Client: What surface of the target does the binder cover?

Consultant: A helical face of a GntR family transcriptional regulator from Xanthomonadaceae, where hydrophobic side chains lie among charged ones. All structures and binding changes here are computed predictions, not observations.

Client: The target is: MLRLQISEASHTPKATQVVNGIKAAVFAGQLKAGDRLPSVRDAADLWKVPKDIVARAYKTLLRENVVQDTDDRGPLPRYIVSETVHIPAQAEREQKMDGLVTAMVAQARKLGFSVEEIESASVRVLAKLIASKRKKKATV

The starting design, an 84-residue minibinder, is: SDSDDEEEKVELESIIDNLQDQLEYLQKRAKSPEIKEKISELKEIIDEVSEELNNPDGDQEFIIEVLFLTMIVIQLLKIRIKNQ

Here is the predicted structure of the unmutated complex.
């Protein structure tokens, strides 16, 4: 049975606290791929939060592919931890991009390029991509 | 497949939302008019990328390239703002 501590004193909205609590449980291995989440109604009772807050949190988790809707019409709760969650798949992709960006900046600085030189080069490449895209839109 | 495309769209949407939040944060902290203008330009670029992502025929390679370069520029602006 998953227990979440939802704080009234936190500056974080309750729906976000639910999302983060479930993500943390998945990351820590307390919830595994295929594990069933409590229904929105049962979760609201367990965690002492309104059903609409739980529903909003579950909608976010579905969007981020942390949770799946099994479309199961049986007596079991219909929401599970995603079978494809790579704990957490979306955060992992963001972290990989952050890592590549950080490594690229660090490597360029190690080669002696200044922050300003790296920024200017990055802005130039970005401007070319945007200009090329706008040109293709105009000719279509 | 439809499920693969939806998953990728959700991942890119999450990255875009995160970058928009970072740009708002940096906008409030930037003192230099030059830095403020660069942040405004990046916000416009991210809006264009968001429109491209919502296009069913949108070019995901273009989106990824722009997001990657935007992250590089944001990283460098964070350094400049920290040192201002």
């Amino acid at each position: 049975m998953l227990r979440l501590q939802i704080s009234e004193a936190s500056h974080t909205p309750k729906a976000t606290q639910v999302v983060n609590g479930i993500k943390a449980a998945v990351f820590a291995g307390q919830l595994k791929a295929g594990d069933r989440l409590p229904s929105v109604r049962d979760a609201a009772d367990l965690w002492k939060v309104p059903k609409d807050i739980v529903a909003r949190a579950y909608k976010t988790l579905l969007r981020e592919n942390v949770v799946q809707d099994t479309d199961d019409r049986g007596p079991l709760p219909r929401y599970i931890v995603s079978e494809t969650v790579h704990i957490p798949a979306q955060a992992e992709r963001e972290q990989k991009m952050d890592g590549l960006v950080t490594a690229m900046v660090a490597q360029a600085r190690k080669l002696g390029f200044s922050v300003e030189e790296i920024e200017s080069a990055s802005v130039r490449v970005l401007a070319k991509l945007i200009a090329s895209k706008r040109k293709k839109k105009a000719t279509v | 497949s439809d499920s693969d495309d939806e998953e990728e769209k959700v991942e890119l949407e999450s990255i875009i939302d995160n970058l928009q939040d970072q740009l708002e944060y940096l906008q409030k902290r930037a003192k230099s008019p030059e830095i403020k203008e660069k942040i405004s330009e990046l916000k416009e670029i991210i809006d264009e990328v968001s429109e491209e992502l919502n296009n069913p025929d949108g070019d995901q390679e273009f989106i990824i390239e722009v997001l990657f370069l935007t992250m590089i520029v944001i990283q460098l602006l964070k350094i400049r703002i920290k040192n201002q």

In the binder's third helix, Met71 touches target Met97 and Asp98, and Leu76 meets target Val105, Val115, Ile118 and Glu119. What do valine in place of Met71 and phenylalanine in place of Leu76 do to binding?

Consultant: Predicted binding weakens, so the starting design remains the running best. The variant cannot be placed reliably. The ring may crowd the target, or valine may lack reach.

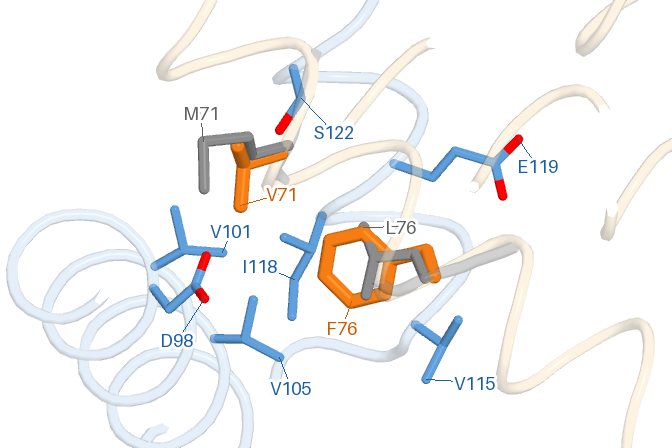
Phenylalanine at 76 and valine at 71, overlaid on the earlier pose near target Asp98, Val105 and Ile118, with old side chains gray, new ones orange and target residues blue. Dashes in these pictures mark polar contacts in a single prediction; the text follows the consensus of the predictions, so the two can differ.

Client: Binder Leu67 only grazes target Met97. Tell me if isoleucine in place of Leu67 compromises binding.

Consultant: No, predicted binding is intact. Isoleucine makes the same marginal contact, and leucine stays.

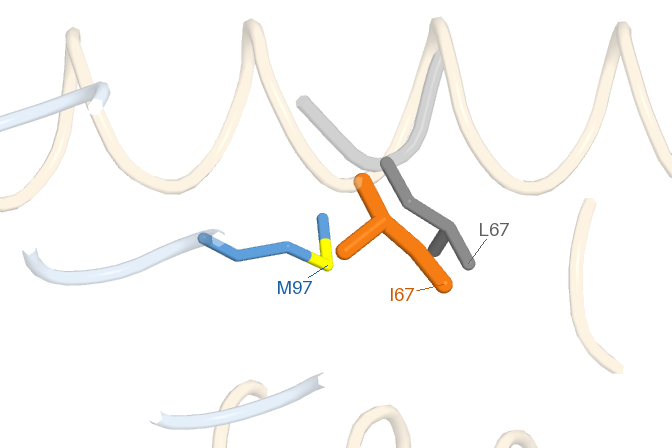
Isoleucine at 67 beside target Met97.

Client: In the second helix, Lys38 forms a salt bridge with target Glu119. Does arginine in place of Lys38 hurt or help?

Consultant: It is predicted to help, and becomes the running best. Arginine keeps the bridge and also touches target Val123, probably thanks to its longer reach.

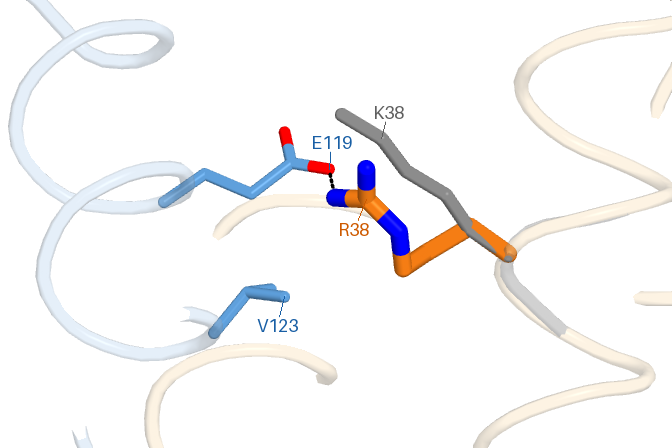
Arginine at 38 near target Glu119 and Val123, with the old binder overlaid on the new pose.

Client: Leu69 rests against target Val125 and Leu126; Arg80 touches target Val115 and pairs with Glu119. With lysine in place of Leu69 and phenylalanine in place of Arg80, is binding less or more avid?

Consultant: Far less avid in the prediction, so both are dropped. No dependable pose emerges. Putting charge on a hydrophobic patch and removing a salt bridge could each contribute.

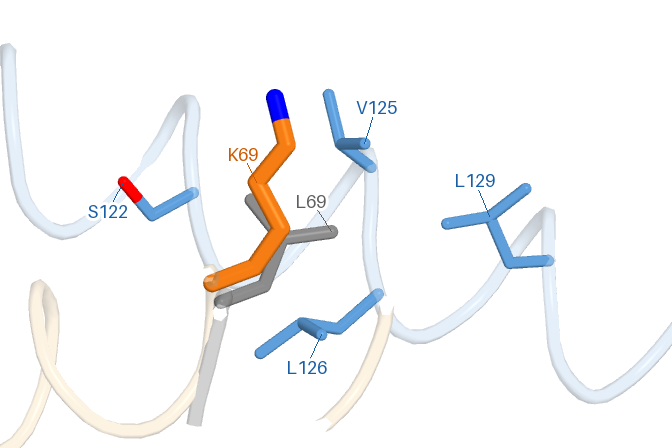
Lysine at 69 near target Val125, Leu126 and Leu129.

Client: In the first helix, Glu11 pairs with target Arg93. Is it true, as my colleague thinks, that arginine in place of Glu11 binds more poorly?

Consultant: Yes, predicted binding is poorer, and glutamate stays. Arginine touches target Gln90 and Arg93, but attraction becomes like-charge proximity, which apparently outweighs new salt bridges to target Lys133 and Lys137 elsewhere.

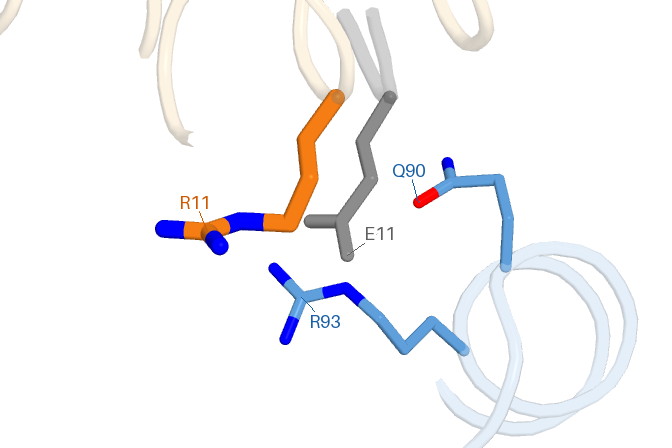
Arginine at 11 near target Gln90 and Arg93.

Client: Glu48 pairs with target Arg134, Val73 touches target Ser122 and Val123, and Gln75 and Ile79 meet target Val101 and Val115 respectively. What follows from arginine in place of Glu48, aspartate in place of Val73, phenylalanine in place of Gln75 and lysine in place of Ile79?

Consultant: Predicted binding becomes much weaker, and none is kept. The pose is uncertain, but reversing a paired charge and charging two hydrophobic positions are plausible costs.

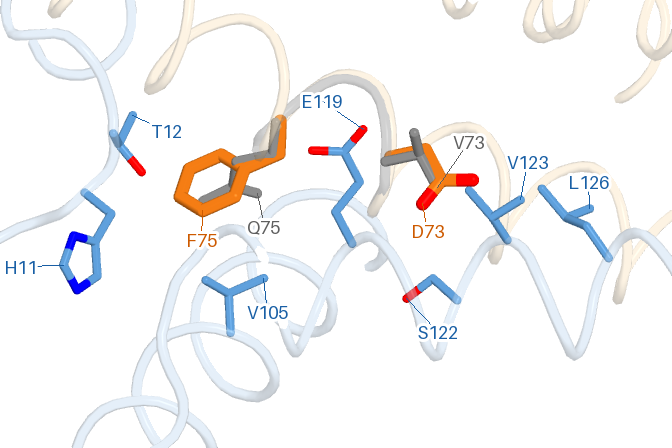
Phenylalanine at 75 and aspartate at 73, overlaid on the earlier pose near target Val105, Ser122 and Val123.

Client: Leu76 still meets target Val105, Val115, Ile118 and Glu119. Does alanine in place of Leu76 compromise binding?

Consultant: No, it strengthens predicted binding, giving a new running best. Alanine touches only Glu119, but binder Gln75, Ile79 and Arg80 gain contacts with target Val105, Arg109 and Glu116 respectively. A smaller side chain probably lets the helix settle closer.

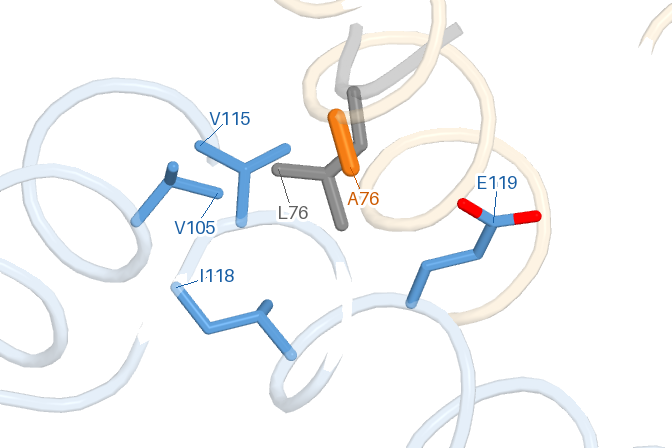
Alanine at 76 near target Val105, Val115, Ile118 and Glu119.

Client: Arg38 engages target Glu119 and Val123. Say whether lysine in place of Arg38 hurts or helps.

Consultant: It hurts predicted binding, so arginine stays. The bridge survives, but the Val123 contact goes and binder Glu34 lies near the like-charged Glu119. Positive charge alone seems not to explain arginine's advantage.

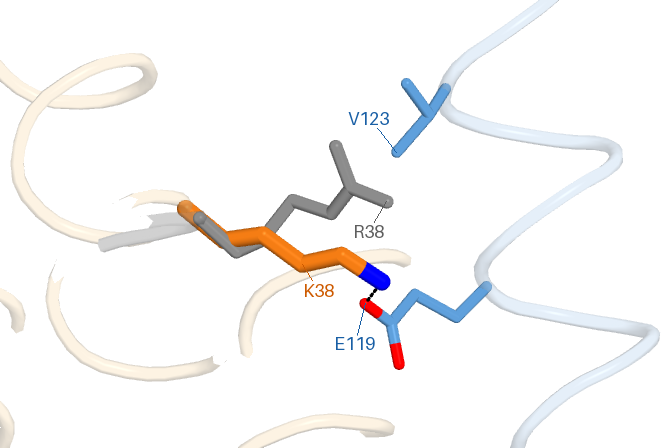
Lysine at 38 near target Glu119 and Val123.

Client: Glu11 pairs with target Arg93, and Glu52 with target Lys133 and Lys137. Phe68 covers target Met97, Val101 and Met104; Leu69 covers target Val125, Leu126 and Leu129. Is binding less or more avid with lysine in place of Glu11, aspartate in place of Glu52, lysine in place of Phe68 and isoleucine in place of Leu69?

Consultant: Much less avid, as modelled, and all are discarded. The salt bridges at 11 and 52 vanish, and Lys68 retains only Met97. Ile69 keeps its contacts and adds target Ser122, so the other mutations are likelier causes.

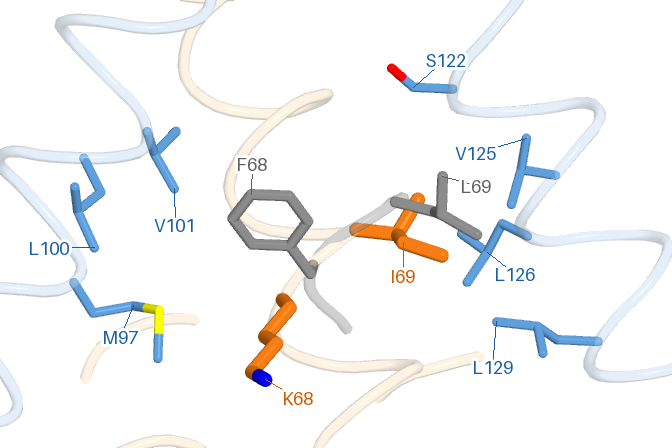
Isoleucine at 69 and lysine at 68 near target Met97, Val101, Val125 and Leu126.

Client: Ser14 hydrogen-bonds to target Gln90 and Glu94, Arg38 pairs with target Glu119, and Phe68 and Ile72 share target Val101 and Met104. Does binding suffer, as my colleague thinks, with proline in place of Ser14, aspartate in place of Arg38, methionine in place of Phe68 and valine in place of Ile72?

Consultant: Yes, it is predicted to suffer greatly, and the running best stands. With no trustworthy pose, I can only suggest that proline disrupts the helix and aspartate repels Glu119.

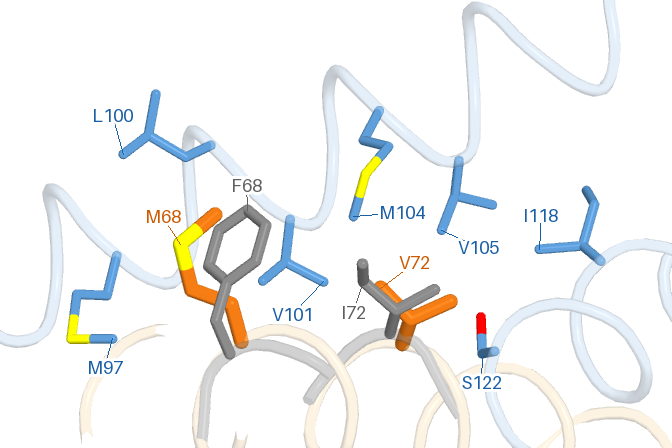
Valine at 72 and methionine at 68 near target Met97, Val101 and Met104.

Client: Phe62 lies against target Leu129, Ile130 and Lys133. What consequence does tyrosine in place of Phe62 have?

Consultant: Essentially none for predicted binding, so phenylalanine stays. The ring keeps the same partners, and the hydroxyl appears tolerated.

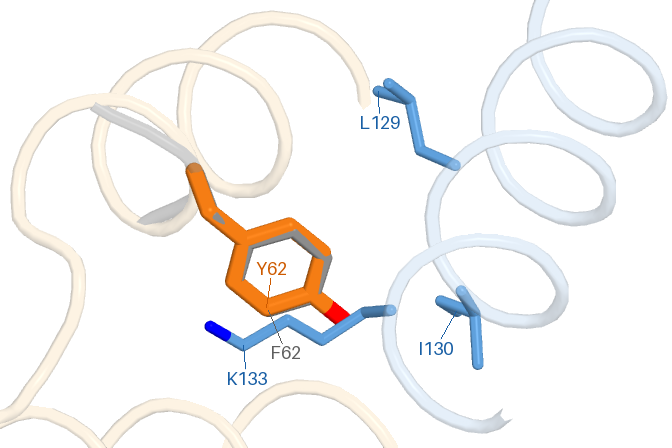
Tyrosine at 62 near target Leu129, Ile130 and Lys133, with the old binder overlaid on the new pose.

Client: Glu11 touches target Gln90 and pairs with Arg93; Met71 touches target Met97, Asp98 and Val101. Tell me if arginine in place of Glu11 and arginine in place of Met71 compromise binding.

Consultant: They strengthen predicted binding, and both enter the running best. Arg71 bridges to target Glu94 and Asp98 while still touching Met97 and Val101. Arg11 again sits near Arg93, and binder Ser14 and Ile15 lose contacts. Since Arg11 was unfavorable alone, Arg71 probably supplies the gain, though it is not tested separately.

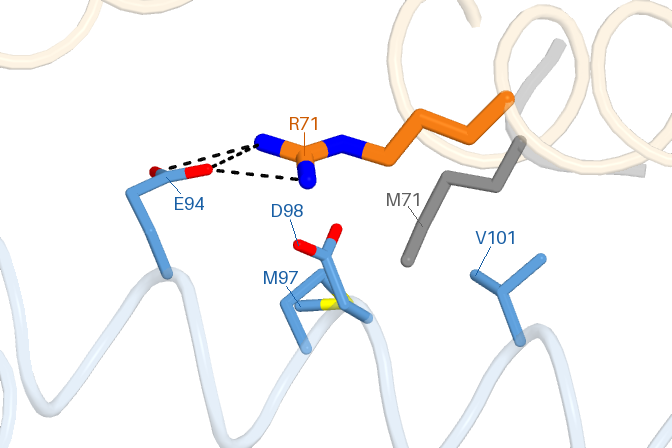
Arginine at 71 near target Glu94, Met97, Asp98 and Val101.

Client: Glu65 brushes target Leu129, Leu69 covers target Val125, Leu126 and Leu129, Ile72 lightly touches the target around Val101 and Ser122, and Ala76 meets target Glu119. Do threonine in place of Glu65, isoleucine in place of Leu69, proline in place of Ile72 and valine in place of Ala76 hurt or help?

Consultant: They hurt predicted binding badly and are set aside. No convincing pose appears. Proline may distort the main binding helix, though its share cannot be separated.

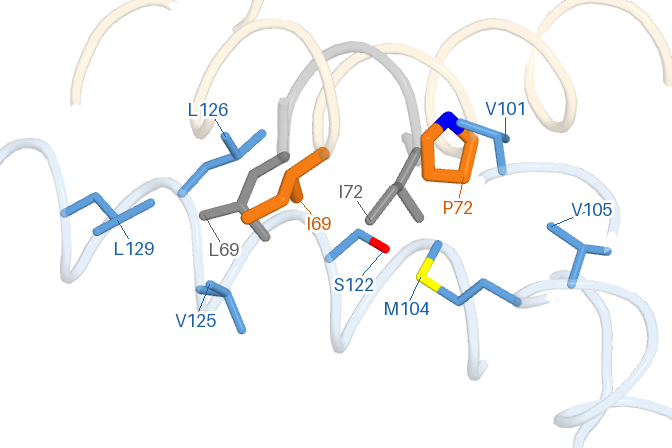
Isoleucine at 69 and proline at 72 near target Val101, Met104, Val125 and Leu126.

Client: Arg38 engages target Glu119 and Val123; Phe68 covers target Met97, Val101 and Met104. Is a variant with methionine in place of Arg38 and tyrosine in place of Phe68 less or more avid?

Consultant: Far less avid by prediction, so neither is kept. Its placement is unreliable. Methionine cannot form the salt bridge, and a hydroxyl may suit that hydrophobic patch poorly.

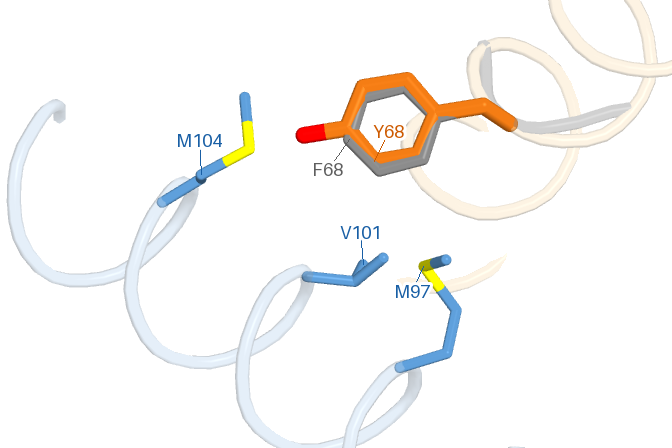
Tyrosine at 68, overlaid on the earlier pose near target Met97, Val101 and Met104.

Client: Ser14 grazes target Gln90, Ile15 grazes Gln90 and Glu94, Glu37 has no lasting contact, and Leu69 covers target Val125, Leu126 and Leu129. My colleague expects poorer binding with alanine in place of Ser14, threonine in place of Ile15, aspartate in place of Glu37 and valine in place of Leu69. Is that so?

Consultant: No, predicted binding is stronger, and all four join the running best. Ala14 rests against Gln90, Thr15 hydrogen-bonds to Glu94, and Asp37 stays clear. Val69 trades Leu129 for target Ser122, while binder Glu65 picks up Leu129 and Ile72 gains Ser122. Binder Asp59 loses a bridge to target Lys133. Smaller residues may fit more snugly, but no single mutation can be credited.

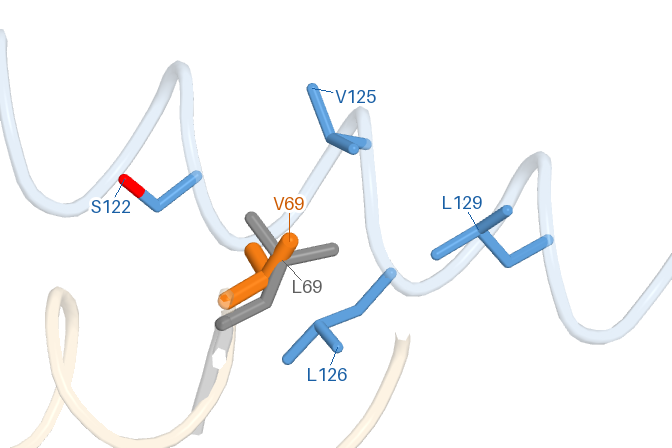
Valine at 69 near target Ser122, Val125, Leu126 and Leu129.

Client: Ser3, near the binder's amino terminus, makes no steady contact. What effect does alanine in place of Ser3 have?

Consultant: Predicted binding is about unchanged, and serine stays. Alanine does not engage the target either.

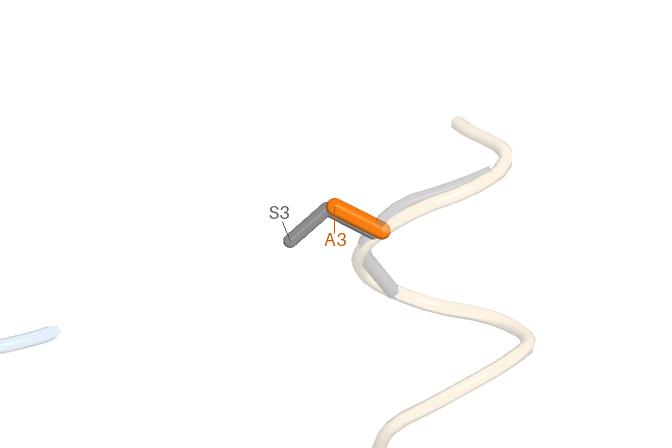
Alanine at 3, with the old binder overlaid on the new pose and no target residue close enough to draw.

Client: Arg11 touches target Gln90 and Arg93, Glu65 meets target Leu129, Arg71 bridges target Glu94 and Asp98, and Ile79 touches target Arg109 and Val115. Is binding compromised by tyrosine in place of Arg11, tyrosine in place of Glu65, glutamine in place of Arg71 and valine in place of Ile79?

Consultant: Yes, severely in the prediction, so none is adopted. Both tyrosines keep contact, but Gln71 touches only target Val101, Val79 loses Arg109, and binder Thr15 loses its hydrogen bond. Losing Arg71's bridges is a likely contributor, despite a new one from binder Glu8 to Arg93.

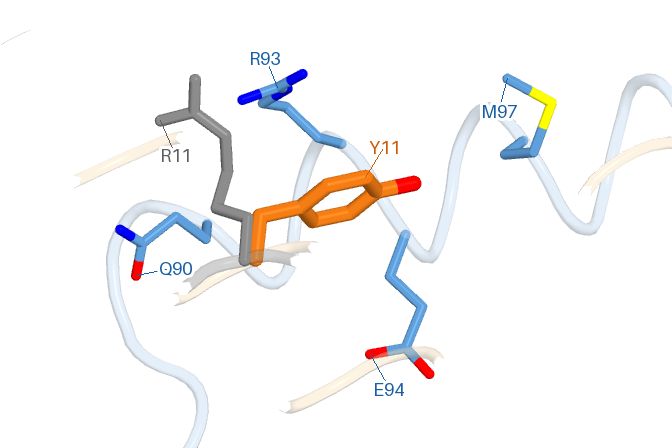
Tyrosine at 11 near target Gln90, Arg93 and Glu94, with the old binder overlaid on the new pose.

Client: Val10 touches target His86, and Ile45 touches target Ile130. Do alanine in place of Val10 and valine in place of Ile45 hurt or help?

Consultant: Neither, by prediction, and the running best stands. Val45 still reaches Ile130, while Ala10 loses His86, apparently a dispensable contact.

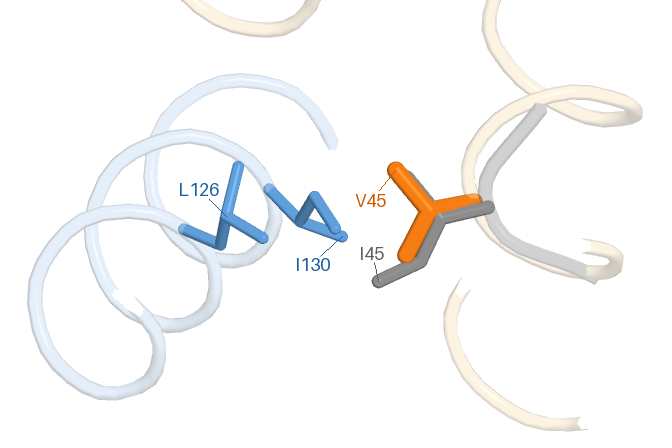
Valine at 45 near target Leu126 and Ile130.

Client: Which design is best overall?

Consultant: The one carrying Arg11, Ala14, Thr15, Asp37, Arg38, Val69, Arg71 and Ala76. It has a confidently modelled interface and far better predicted binding than the start. Its sequence is: SDSDDEEEKVRLEATIDNLQDQLEYLQKRAKSPEIKDRISELKEIIDEVSEELNNPDGDQEFIIEVLFVTRIVIQALKIRIKNQ

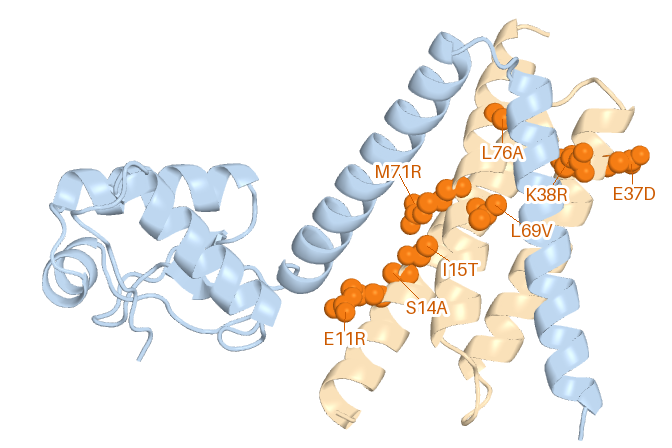
The final complex, with target pale blue, binder pale orange and side chains that differ from the start as orange spheres.

Client: What does this target want from a binder?

Consultant: The predictions favor a hydrophobic third helix, with binder Phe68 against target Met97 and Met104, and Phe62, Val66, Val69, Ile72 and Val73 along the target stretch from Ser122 to Ile130. Position 62 accepts tyrosine, and 76 does better with alanine than leucine.

They also favor complementary charges: binder Arg38 and Arg80 at target Glu119, Arg71 at target Glu94 and Asp98, and Glu48 and Glu52 at target Arg134 and Lys133. The clearest single-mutation evidence supports Arg38 and Ala76; Arg11 is retained without any sign that it helps by itself.

The predictions argue against charges on the hydrophobic patches, prolines within helices, bulk at 76 and broken salt bridges, although most of those warnings come from combined mutations.